# Design Review: An Antibody Fv Against Archaeal Peptidyl-tRNA Hydrolase

The target is peptidyl-tRNA hydrolase from Archaea; the chain shown may be one domain of it.

Target sequence: MKQAIVARRDLGMGEGKLAAQVAHASLSAYEDTGRRARTEWKGSGQKKVVLGADSESQLFELADKADTQGVPYAVVRDAGHTELEPGTVTALAVGPGSETLIDRVTGELPLY

Starting binder, an antibody Fv (VH and VL): VH: EVQLQQSGTVLARPGASVKMSCEASGYTFTGRKIHWVKQRPGQGLEWIGAINAKNGLISYIQKFKGKAKLTAVTSTTSVYMELSSLTNEDSAVYYCTLGLGEDQRDYWGQGTLVTVSA VL: EIVLTQSPVTLSVTPGDSVSLSCRASRDIYDLLHWFQQTSHESPRLLIKYATTLESGIPSRFSGSGSGTDFTLSINSVETEDFGMYFCQQIYSGKITFGGGTKLEIK

Predicted complex (target, then binder):
Amino acid sequence: MKQAIVARRDLGMGEGKLAAQVAHASLSAYEDTGRRARTEWKGSGQKKVVLGADSESQLFELADKADTQGVPYAVVRDAGHTELEPGTVTALAVGPGSETLIDRVTGELPLY
Amino acid sequence: EVQLQQSGTVLARPGASVKMSCEASGYTFTGRKIHWVKQRPGQGLEWIGAINAKNGLISYIQKFKGKAKLTAVTSTTSVYMELSSLTNEDSAVYYCTLGLGEDQRDYWGQGTLVTVSA
Amino acid sequence: EIVLTQSPVTLSVTPGDSVSLSCRASRDIYDLLHWFQQTSHESPRLLIKYATTLESGIPSRFSGSGSGTDFTLSINSVETEDFGMYFCQQIYSGKITFGGGTKLEIK
């Protein structure tokens, strides 16, 4: 079981902002996940991987894959309390789910 | 039960635009994508793109970027496709469908025939 | 991106024959492939999902096999209602592609 969070490297987010956006993405995708998968992921240590993407387009392509394959996902937008333009897409979380299922969506991306 | 009702036949001239509709009726889905598929006479199926009205996700195949525009009313199960700068190659039947992804039920509209002629 | 190549292009058979239709993907798509039937100028109909799972209401003479890059749709004892077009479709990518189709026609 794992969850993959894809964050935009091209935005140059500070460490605190990145951490907040990753946390928000993780929670949002978890809330859309079925009870069995949620329980299994929590019981196995809530494994997370943070991956890097270089454009909004890349994040939406991954969201498309997740949506088409029926994998829970959430897209996170910045609320506008920073240097980023309000509504800026910052991160995508995929899962939690089996590692095989998550890898079908994100397995080729580098670590952040 | 779910039905996808598409708008009627369109006769158009080259260079014009057409906007067609796809209305879902019956028990509502949880906001799954609605896909659009082109089929020219005697030819295979060509995916145009899809829209998820719940979260605003829109995708197009490269060939149709700038050619097709998908929209939806956020509170409804209705979607629209606008084709611009029509040519003879746009003459086809266009289907909307809920059946190309993880969706457990296969629902297709009846198709909209578009004929482009001078 | 993902090209699906179907063969043969046309298959001429007599009712009662058993046939296999091939779909080959340009990359590994796991089991993320569907099969559709289109008869008599109607909208396409889903036959098989995830390479092997028969859709509800589809006769058991239809079956699917394969994974990765090679997929097969089998019809055990073709019936007259089965003649028409068959398409494979991948769901690995969010940008859907179809195979070119196989026409199943009466000999």

The structures here are models, and the outcomes rest on predicted interface quality, not on measured affinity. Residues are numbered sequentially along each chain shown.

## Step 1: VH L57->I + VL L32->R

Introducing VH L57->I + VL L32->R is predicted to lower binding to the target by a wide margin against the running best, here the starting design. VH L57, in CDR-H2, rests on target F60, A63 and D64; VL L32, in CDR-L1, lies against target Q69 and R104. The mutated complex is not modelled reliably enough to read new contacts. One likely problem is that VL R32 brings a positive charge towards target R104. The starting design remains the running best.

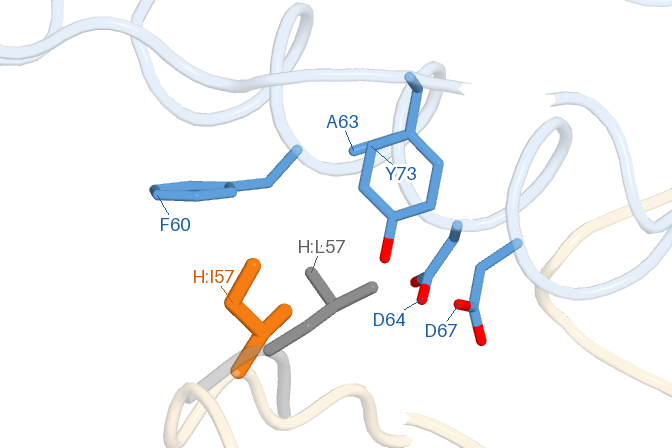
VH L57->I laid onto the earlier design's pose, with the old side chain gray, the new one orange and target residues F60, A63, D64, D67 and Y73 blue. Throughout, dashed lines are the polar contacts of just the one model drawn; the description keeps to bonds found in a majority of the models.

## Step 2: VH R32->H + VH L57->P

Binding was evaluated computationally for VH R32->H + VH L57->P, which hurts predicted binding badly. In the running best, VH R32 of CDR-H1 makes only light contact with target D67 and G70, while VH L57 covers target F60, A63 and D64. No trustworthy pose shows what replaces these contacts. Proline restricts the backbone and has a smaller side chain than leucine, which may suit this CDR-H2 position poorly, but the pair cannot be separated. Neither mutation is kept.

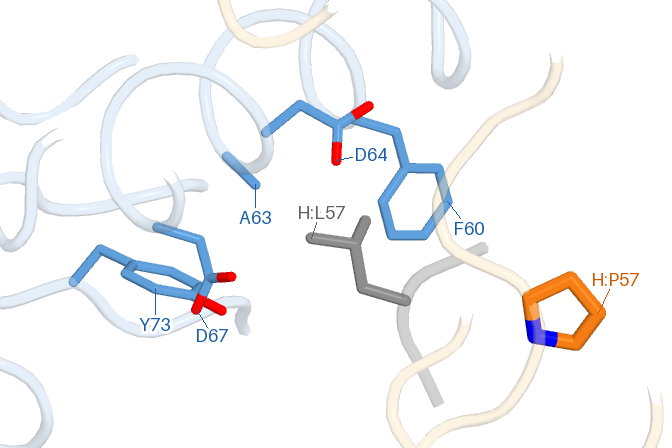
VH L57->P laid onto the earlier design's pose, near target residues F60, A63, D64, D67 and Y73.

## Step 3: VH N55->Y + VH E102->D + VL Y50->W

Status of VH N55->Y + VH E102->D + VL Y50->W: predicted affinity improves over the running best. In CDR-H2, VH N55 has a hydrogen bond to target Y73; Y55 instead spreads over target Y73, A74 and V75, and its backbone hydrogen-bonds to R77. The larger aromatic side chain plausibly suits this strand surface.

VH D102, in CDR-H3, loses E102's backbone pairing with target T68 and its contact with G70. VL residue 50, in CDR-L2, has no steady target contact before or after. Elsewhere, VH N52 gains a hydrogen bond to target Y73, while VL R27 loses its salt bridge with E108. All three mutations carry forward together, so none earns sole credit.

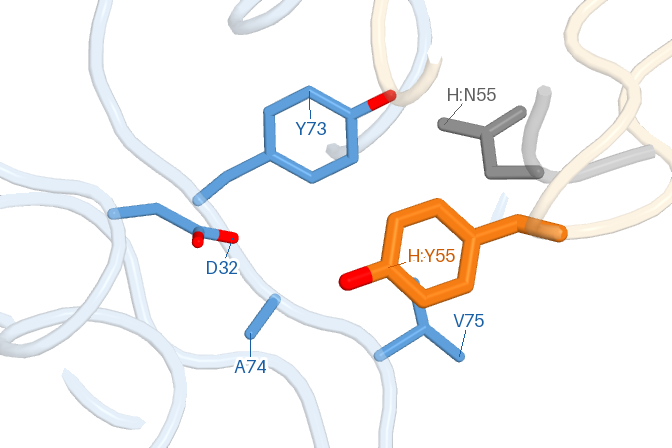
VH N55->Y beside target residues D32, Y73, A74 and V75.

## Step 4: VH L57->V + VL S93->P

Introducing VH L57->V + VL S93->P is predicted to lower binding to the target greatly. VH L57 now rests on target F60, A63 and Y73, whereas VL S93, in CDR-L3, only grazes K65 and T68. The mutated interface cannot be read with confidence. Valine is shorter than leucine and may cover less of the nonpolar surface, though VL P93 could also contribute. The running best is still the design from step 3.

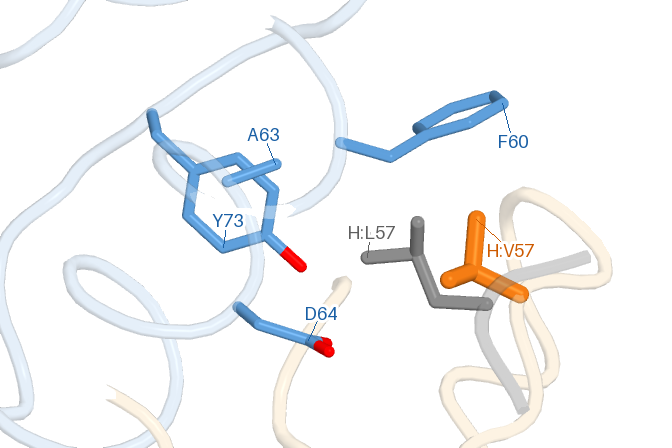
VH L57->V laid onto the earlier design's pose, near target residues F60, A63, D64 and Y73.

## Step 5: VH G31->Y + VL I96->V

Binding was evaluated computationally for VH G31->Y + VL I96->V, which hurts predicted binding severely. VH G31, in CDR-H1, lies lightly against target D67 and Y73. VL I96, in CDR-L3, rests on target T68. The new contacts are too uncertain to interpret. A likely difficulty is the bulk of tyrosine where glycine had no side chain, but the shorter VL V96 changes the interface too. Both mutations are dropped.

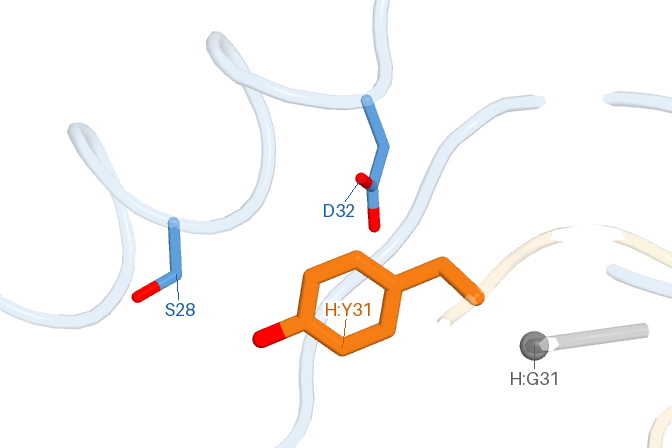
VH G31->Y near target residues S28 and D32.

## Step 6: VH K33->M + VL I91->T

Status of VH K33->M + VL I91->T: predicted affinity improves over the running best. VH K33, in CDR-H1, has a salt bridge with target D64 and hydrogen bonds to D64, D67 and T68. M33 gives up the charge but still lies against D64 and D67, and its backbone keeps the hydrogen bond to D67.

In CDR-L3, VL I91 only skims target T68 and Q69. T91 settles against T68, with hydrogen bonds from both its backbone and its side chain, the latter reaching T68's backbone. Threonine's polar group plausibly makes that side-chain bond possible. VL G94 also gains a backbone hydrogen bond to T68. The contacts do not show why losing the lysine's charge is tolerated. Both mutations join the running best.

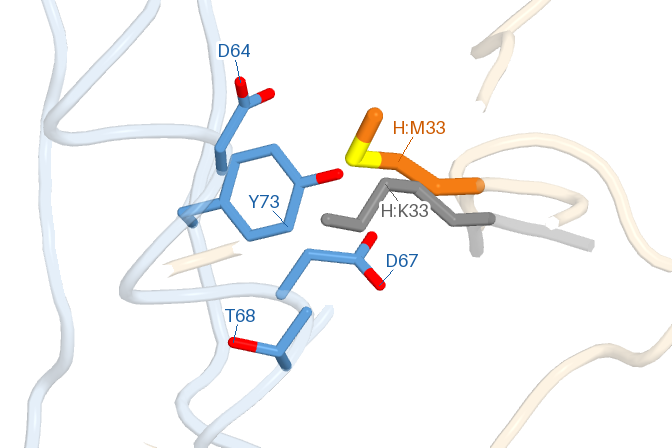
VH K33->M beside target residues D64, D67, T68 and Y73.

## Step 7: VH G56->P + VL L32->M + VL Y92->F

Introducing VH G56->P + VL L32->M + VL Y92->F is predicted to lower binding to the target by a large amount. VH residue 56, in CDR-H2, touches target R77 only lightly before and after. VL M32 shifts from target Q69 to R104. VL F92 loses Y92's backbone hydrogen bond to Q69 and keeps only slight contact with K65 and Q69.

Nearby, VL T91 loses both hydrogen bonds to target T68 and gains a backbone one to Q69. That lost polar anchoring may explain part of the decline, but no single mutation can be blamed. The running best is unchanged.

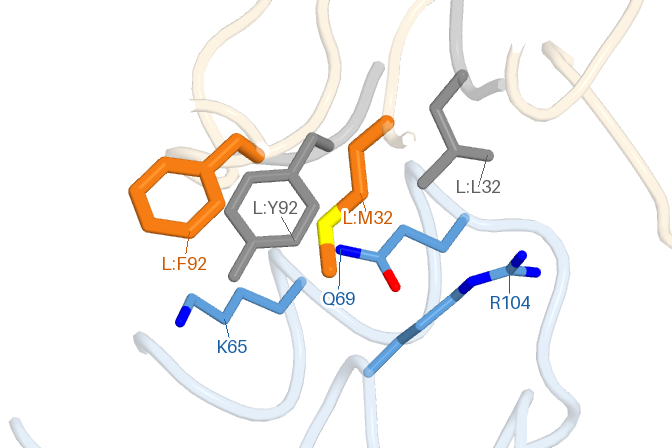
VL Y92->F and VL L32->M near target residues K65, Q69 and R104.

## Step 8: VH M33->Y + VL Y30->F + VL S93->Q

Binding was evaluated computationally for VH M33->Y + VL Y30->F + VL S93->Q, which plainly hurts predicted binding. VH Y33 adds a hydrogen bond to target D64 and contact with Y73, while retaining the backbone bond to D67. VL F30, in CDR-L1, leaves target R104 and only brushes E108; VL Q93 loses S93's light contacts with K65 and T68.

VL T91 again loses its two hydrogen bonds to target T68, a plausible cost that VH Y33's gains do not offset. The three mutations remain entangled, and none is retained.

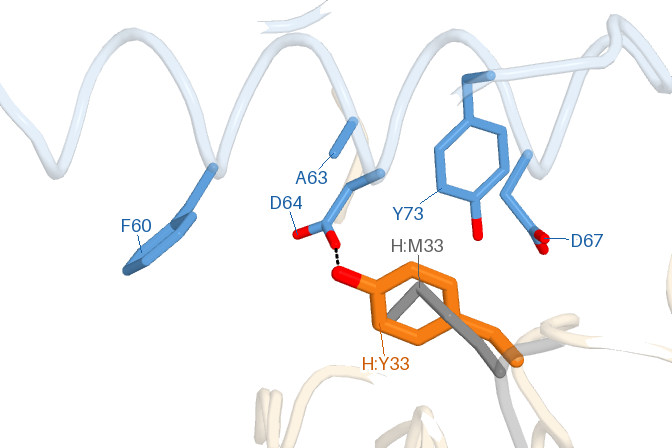
VH M33->Y beside target residues F60, A63, D64, D67 and Y73.

## Step 9: VH Y55->T + VH G101->D + VL D31->L

Status of VH Y55->T + VH G101->D + VL D31->L: predicted affinity diminishes sharply versus the running best. VH Y55 covers target Y73, A74 and V75 and has a backbone hydrogen bond to R77. VH G101, in CDR-H3, has light contact with target G70. VL D31, in CDR-L1, holds a salt bridge with target R104.

No dependable pose shows the replacements. Uncharged VL L31 cannot form that salt bridge, which may contribute, but the other two mutations may matter as much. The running best stays as step 6 left it.

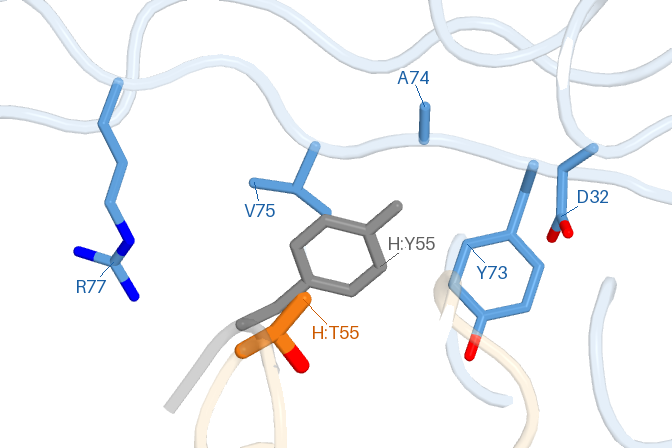
VH Y55->T near target residues D32, Y73, A74, V75 and R77.

## Step 10: VH G56->K + VL T91->Y

Introducing VH G56->K + VL T91->Y is predicted to lower binding to the target strongly. VH G56 has slight contact with target R77, whereas VL T91 rests on T68 and bonds to it through both backbone and side chain. The new interface is too uncertain to read. Tyrosine is much larger than threonine and may not fit this close contact; VH K56 is an equally untested suspect. Both mutations are discarded.

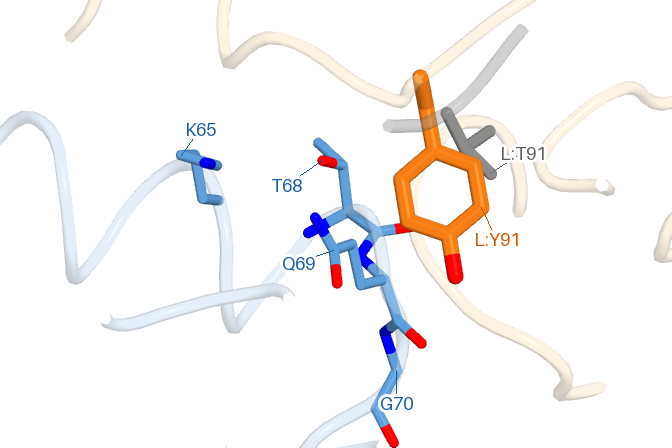
VL T91->Y laid onto the earlier design's pose, near target residues K65, T68, Q69 and G70.

## Step 11: VH L100->R + VL Y92->F

Binding was evaluated computationally for VH L100->R + VL Y92->F, which helps predicted binding. In CDR-H3, VH L100 lightly touches target D67, T68 and G70; R100 retains slight contact with D67 and G70. VL F92 keeps the hydrogen bond to target Q69, which comes from its backbone and so does not require tyrosine's hydroxyl.

VH D102 also gains a side-chain hydrogen bond to the backbone of target G34 and rests against that residue. Arginine's positive charge may suit the area near acidic D67, but such light contact does not fully explain the gain. Both mutations enter the running best.

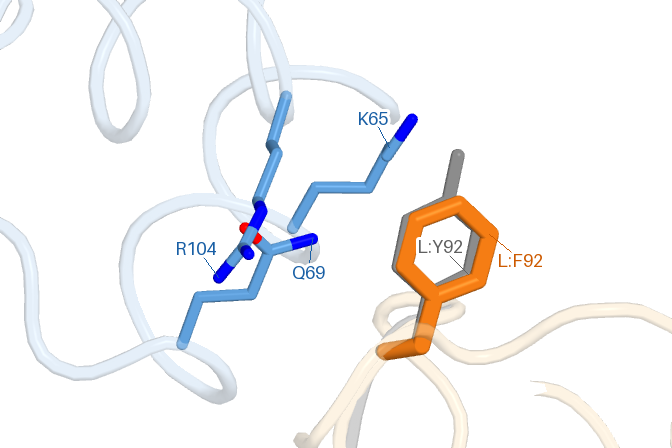
VL Y92->F beside target residues K65, Q69 and R104.

## Step 12: VL T91->S + VL G94->S

Status of VL T91->S + VL G94->S: predicted affinity diminishes greatly versus the running best. VL S91 loses T91's contact with target T68 and both hydrogen bonds to it, gaining a backbone bond to Q69. VL S94 gives up G94's backbone bond to T68 and instead lies against E61 and D64. VL F92 also loses its backbone bond to Q69.

Serine keeps the hydroxyl but lacks threonine's methyl group, so it may hold this position less well. The paired mutation leaves that unproven. The running best does not change.

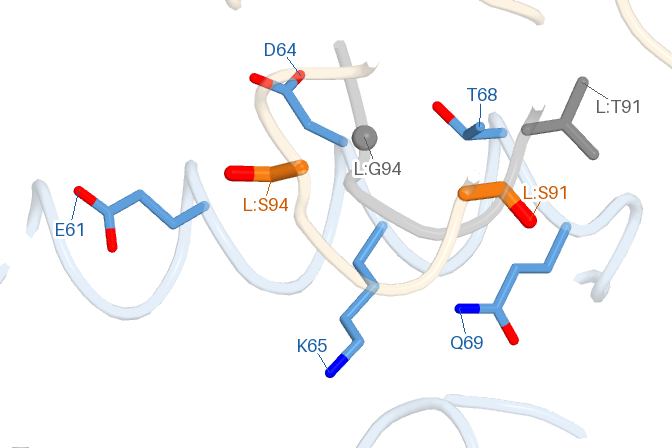
VL T91->S and VL G94->S near target residues E61, D64, K65, T68 and Q69.

## Step 13: VH G101->S + VL W50->Y

Introducing VH G101->S + VL W50->Y is predicted to leave binding to the target about intact. VH S101 keeps the light contact with target G70. VL Y50 gains slight contact with Q69 and G70, where W50 had nothing steady. Elsewhere, VH G31 loses its backbone hydrogen bond to target Y73, and VH D102 no longer rests against G34.

The small effect is plausible because neither mutated position has a strong contact to lose. With no clear gain, the running best keeps G101 and W50.

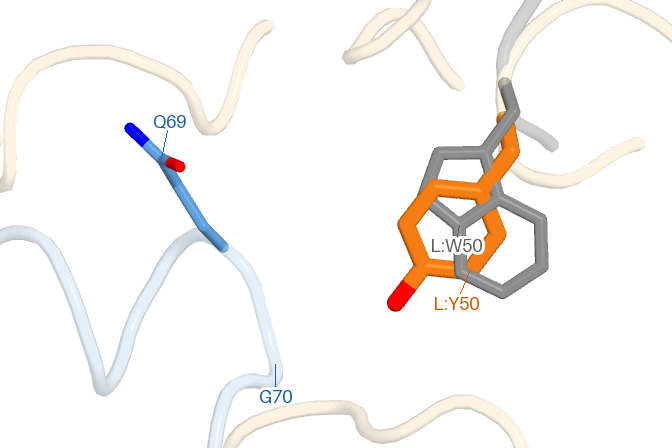
VL W50->Y beside target residues Q69 and G70.

## Step 14: VH T30->A + VH R100->K + VL I96->T

Binding was evaluated computationally for VH T30->A + VH R100->K + VL I96->T, which hurts predicted binding heavily. VH A30, in CDR-H1, loses T30's light contact with target D32. VH K100 retains arginine's slight contacts with D67 and G70, and VL T96 still lies against T68.

The larger losses are elsewhere: hydrogen bonds from VH H35 to target D67, VH Y55 to D32, and VH D102 to the backbone of G34. Losing this polar network may explain the decline, but not which mutation causes it. All three are rejected.

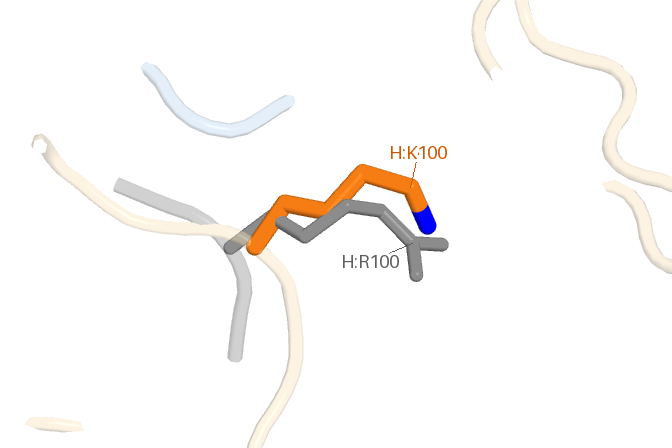
VH R100->K, with no target residue close enough to be drawn.

## Step 15: VH R100->H + VH D102->G + VL G94->R

Status of VH R100->H + VH D102->G + VL G94->R: predicted affinity diminishes markedly versus the running best. VL R94 acquires salt bridges with target D64 and D67 and a hydrogen bond to T68. VH H100 touches only G70, while VH G102 exchanges D102's contacts with G34 for a backbone pairing with G70.

VH K54 also loses its salt bridge with target D32, and VH Y55 its hydrogen bond there. These losses may outweigh the new charge pairs on VL. The running best remains the step 11 design.

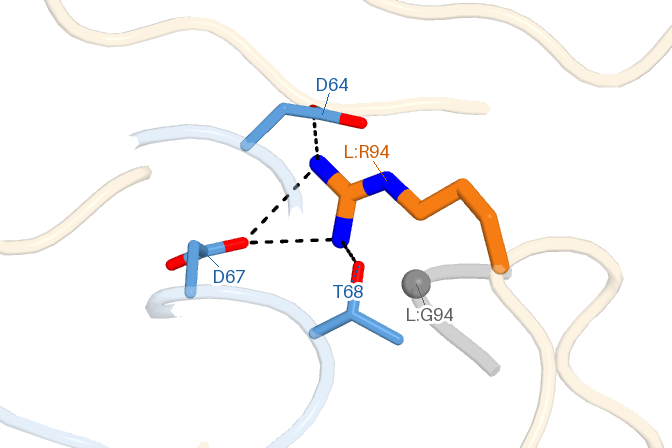
VL G94->R with the old binder laid onto the new pose, near target residues D64, D67 and T68.

## Step 16: VH Y55->F + VH R100->L

Introducing VH Y55->F + VH R100->L is predicted to lower binding to the target substantially. VH Y55 now has a hydrogen bond to target D32 as well as its contacts with Y73, A74 and V75 and its backbone bond to R77. VH R100 still has only light contact with D67 and G70.

The mutated pose is not dependable. Phenylalanine keeps the aromatic ring but lacks the hydroxyl, so losing the bond to D32 is a reasonable suspicion. VH L100 may also contribute. Neither mutation is adopted.

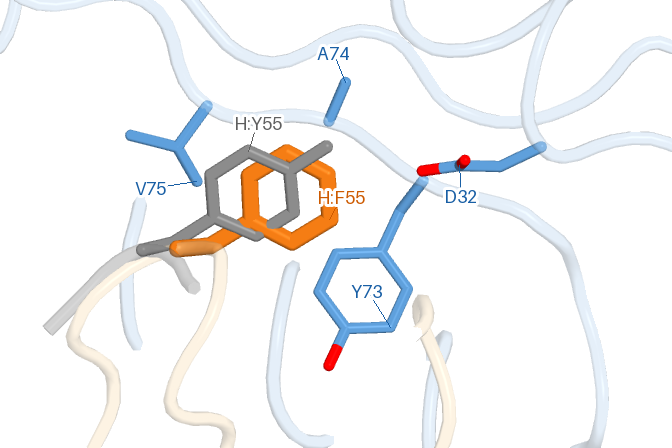
VH Y55->F laid onto the earlier design's pose, near target residues D32, Y73, A74 and V75.

## Step 17: VH D102->E + VL F92->Y

Binding was evaluated computationally for VH D102->E + VL F92->Y, which neither helps nor hurts predicted binding appreciably. VH E102 gives up D102's hydrogen bond and contact with target G34 for light contacts with R36, A37 and G70. VL Y92 preserves the backbone hydrogen bond to Q69.

The unchanged backbone bond fits the small effect at VL 92. The contacts do not explain why losing the G34 interaction costs so little. The running best keeps D102 and F92.

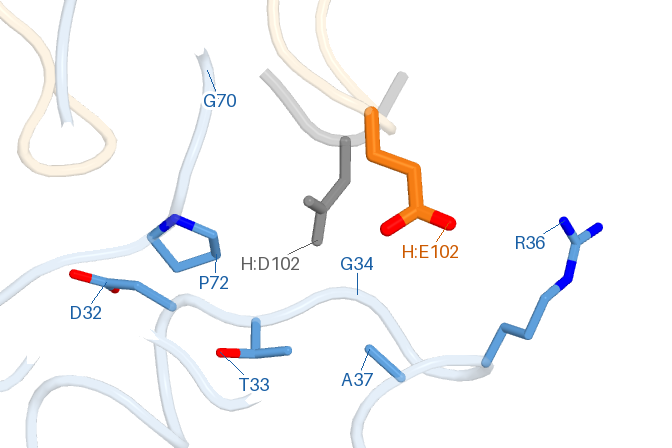
VH D102->E beside target residues G34, R36, A37, G70 and P72.

## The final design

The overall best is the design from step 11, predicted to be far better than the start. It carries VH K33->M + N55->Y + L100->R + E102->D and VL Y50->W + I91->T + Y92->F.

Final binder (VH and VL): VH: EVQLQQSGTVLARPGASVKMSCEASGYTFTGRMIHWVKQRPGQGLEWIGAINAKYGLISYIQKFKGKAKLTAVTSTTSVYMELSSLTNEDSAVYYCTLGRGDDQRDYWGQGTLVTVSA VL: EIVLTQSPVTLSVTPGDSVSLSCRASRDIYDLLHWFQQTSHESPRLLIKWATTLESGIPSRFSGSGSGTDFTLSINSVETEDFGMYFCQQTFSGKITFGGGTKLEIK

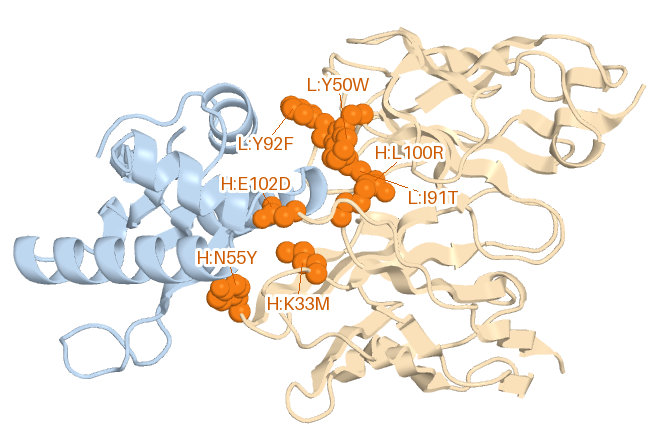
The whole final complex, with the target pale blue, the binder pale orange and the side chains that differ from the start shown as orange spheres.

## What this target wants from a binder

The predictions favor a large aromatic residue with a hydroxyl at VH 55: tyrosine covers target Y73, A74 and V75 and reaches D32. Threonine and phenylalanine both accompany large predicted losses, though never alone. At VH 57, they favor leucine against F60 and neighboring nonpolar surface; isoleucine, valine and proline all fare far worse, again in combinations.

At VL 91, compact, polar threonine is favored against target T68. Serine and tyrosine appear only in much weaker predicted designs, so a hydroxyl alone seems insufficient. Nearby, keeping VL G94 and nonpolar VL I96 is the safer choice. VL 92 accepts phenylalanine or tyrosine when its backbone bond to Q69 survives.

At VH 33, methionine can replace lysine without losing the backbone bond to D67, while tyrosine offers no predicted advantage in the combination tried. Acidic VL D31 suits target R104, and basic VH K54 suits D32. Arginine is the favored choice at VH 100, but its light contacts leave the reason uncertain. VH 102 tolerates aspartate or glutamate.

Avoid adding bulk at VH G31 or altering VH G56 without a separate test. Above all, do not judge a mutation by new charge pairs alone: the predictions favor preserving the surrounding network, and single-mutation tests would clarify which positions truly matter.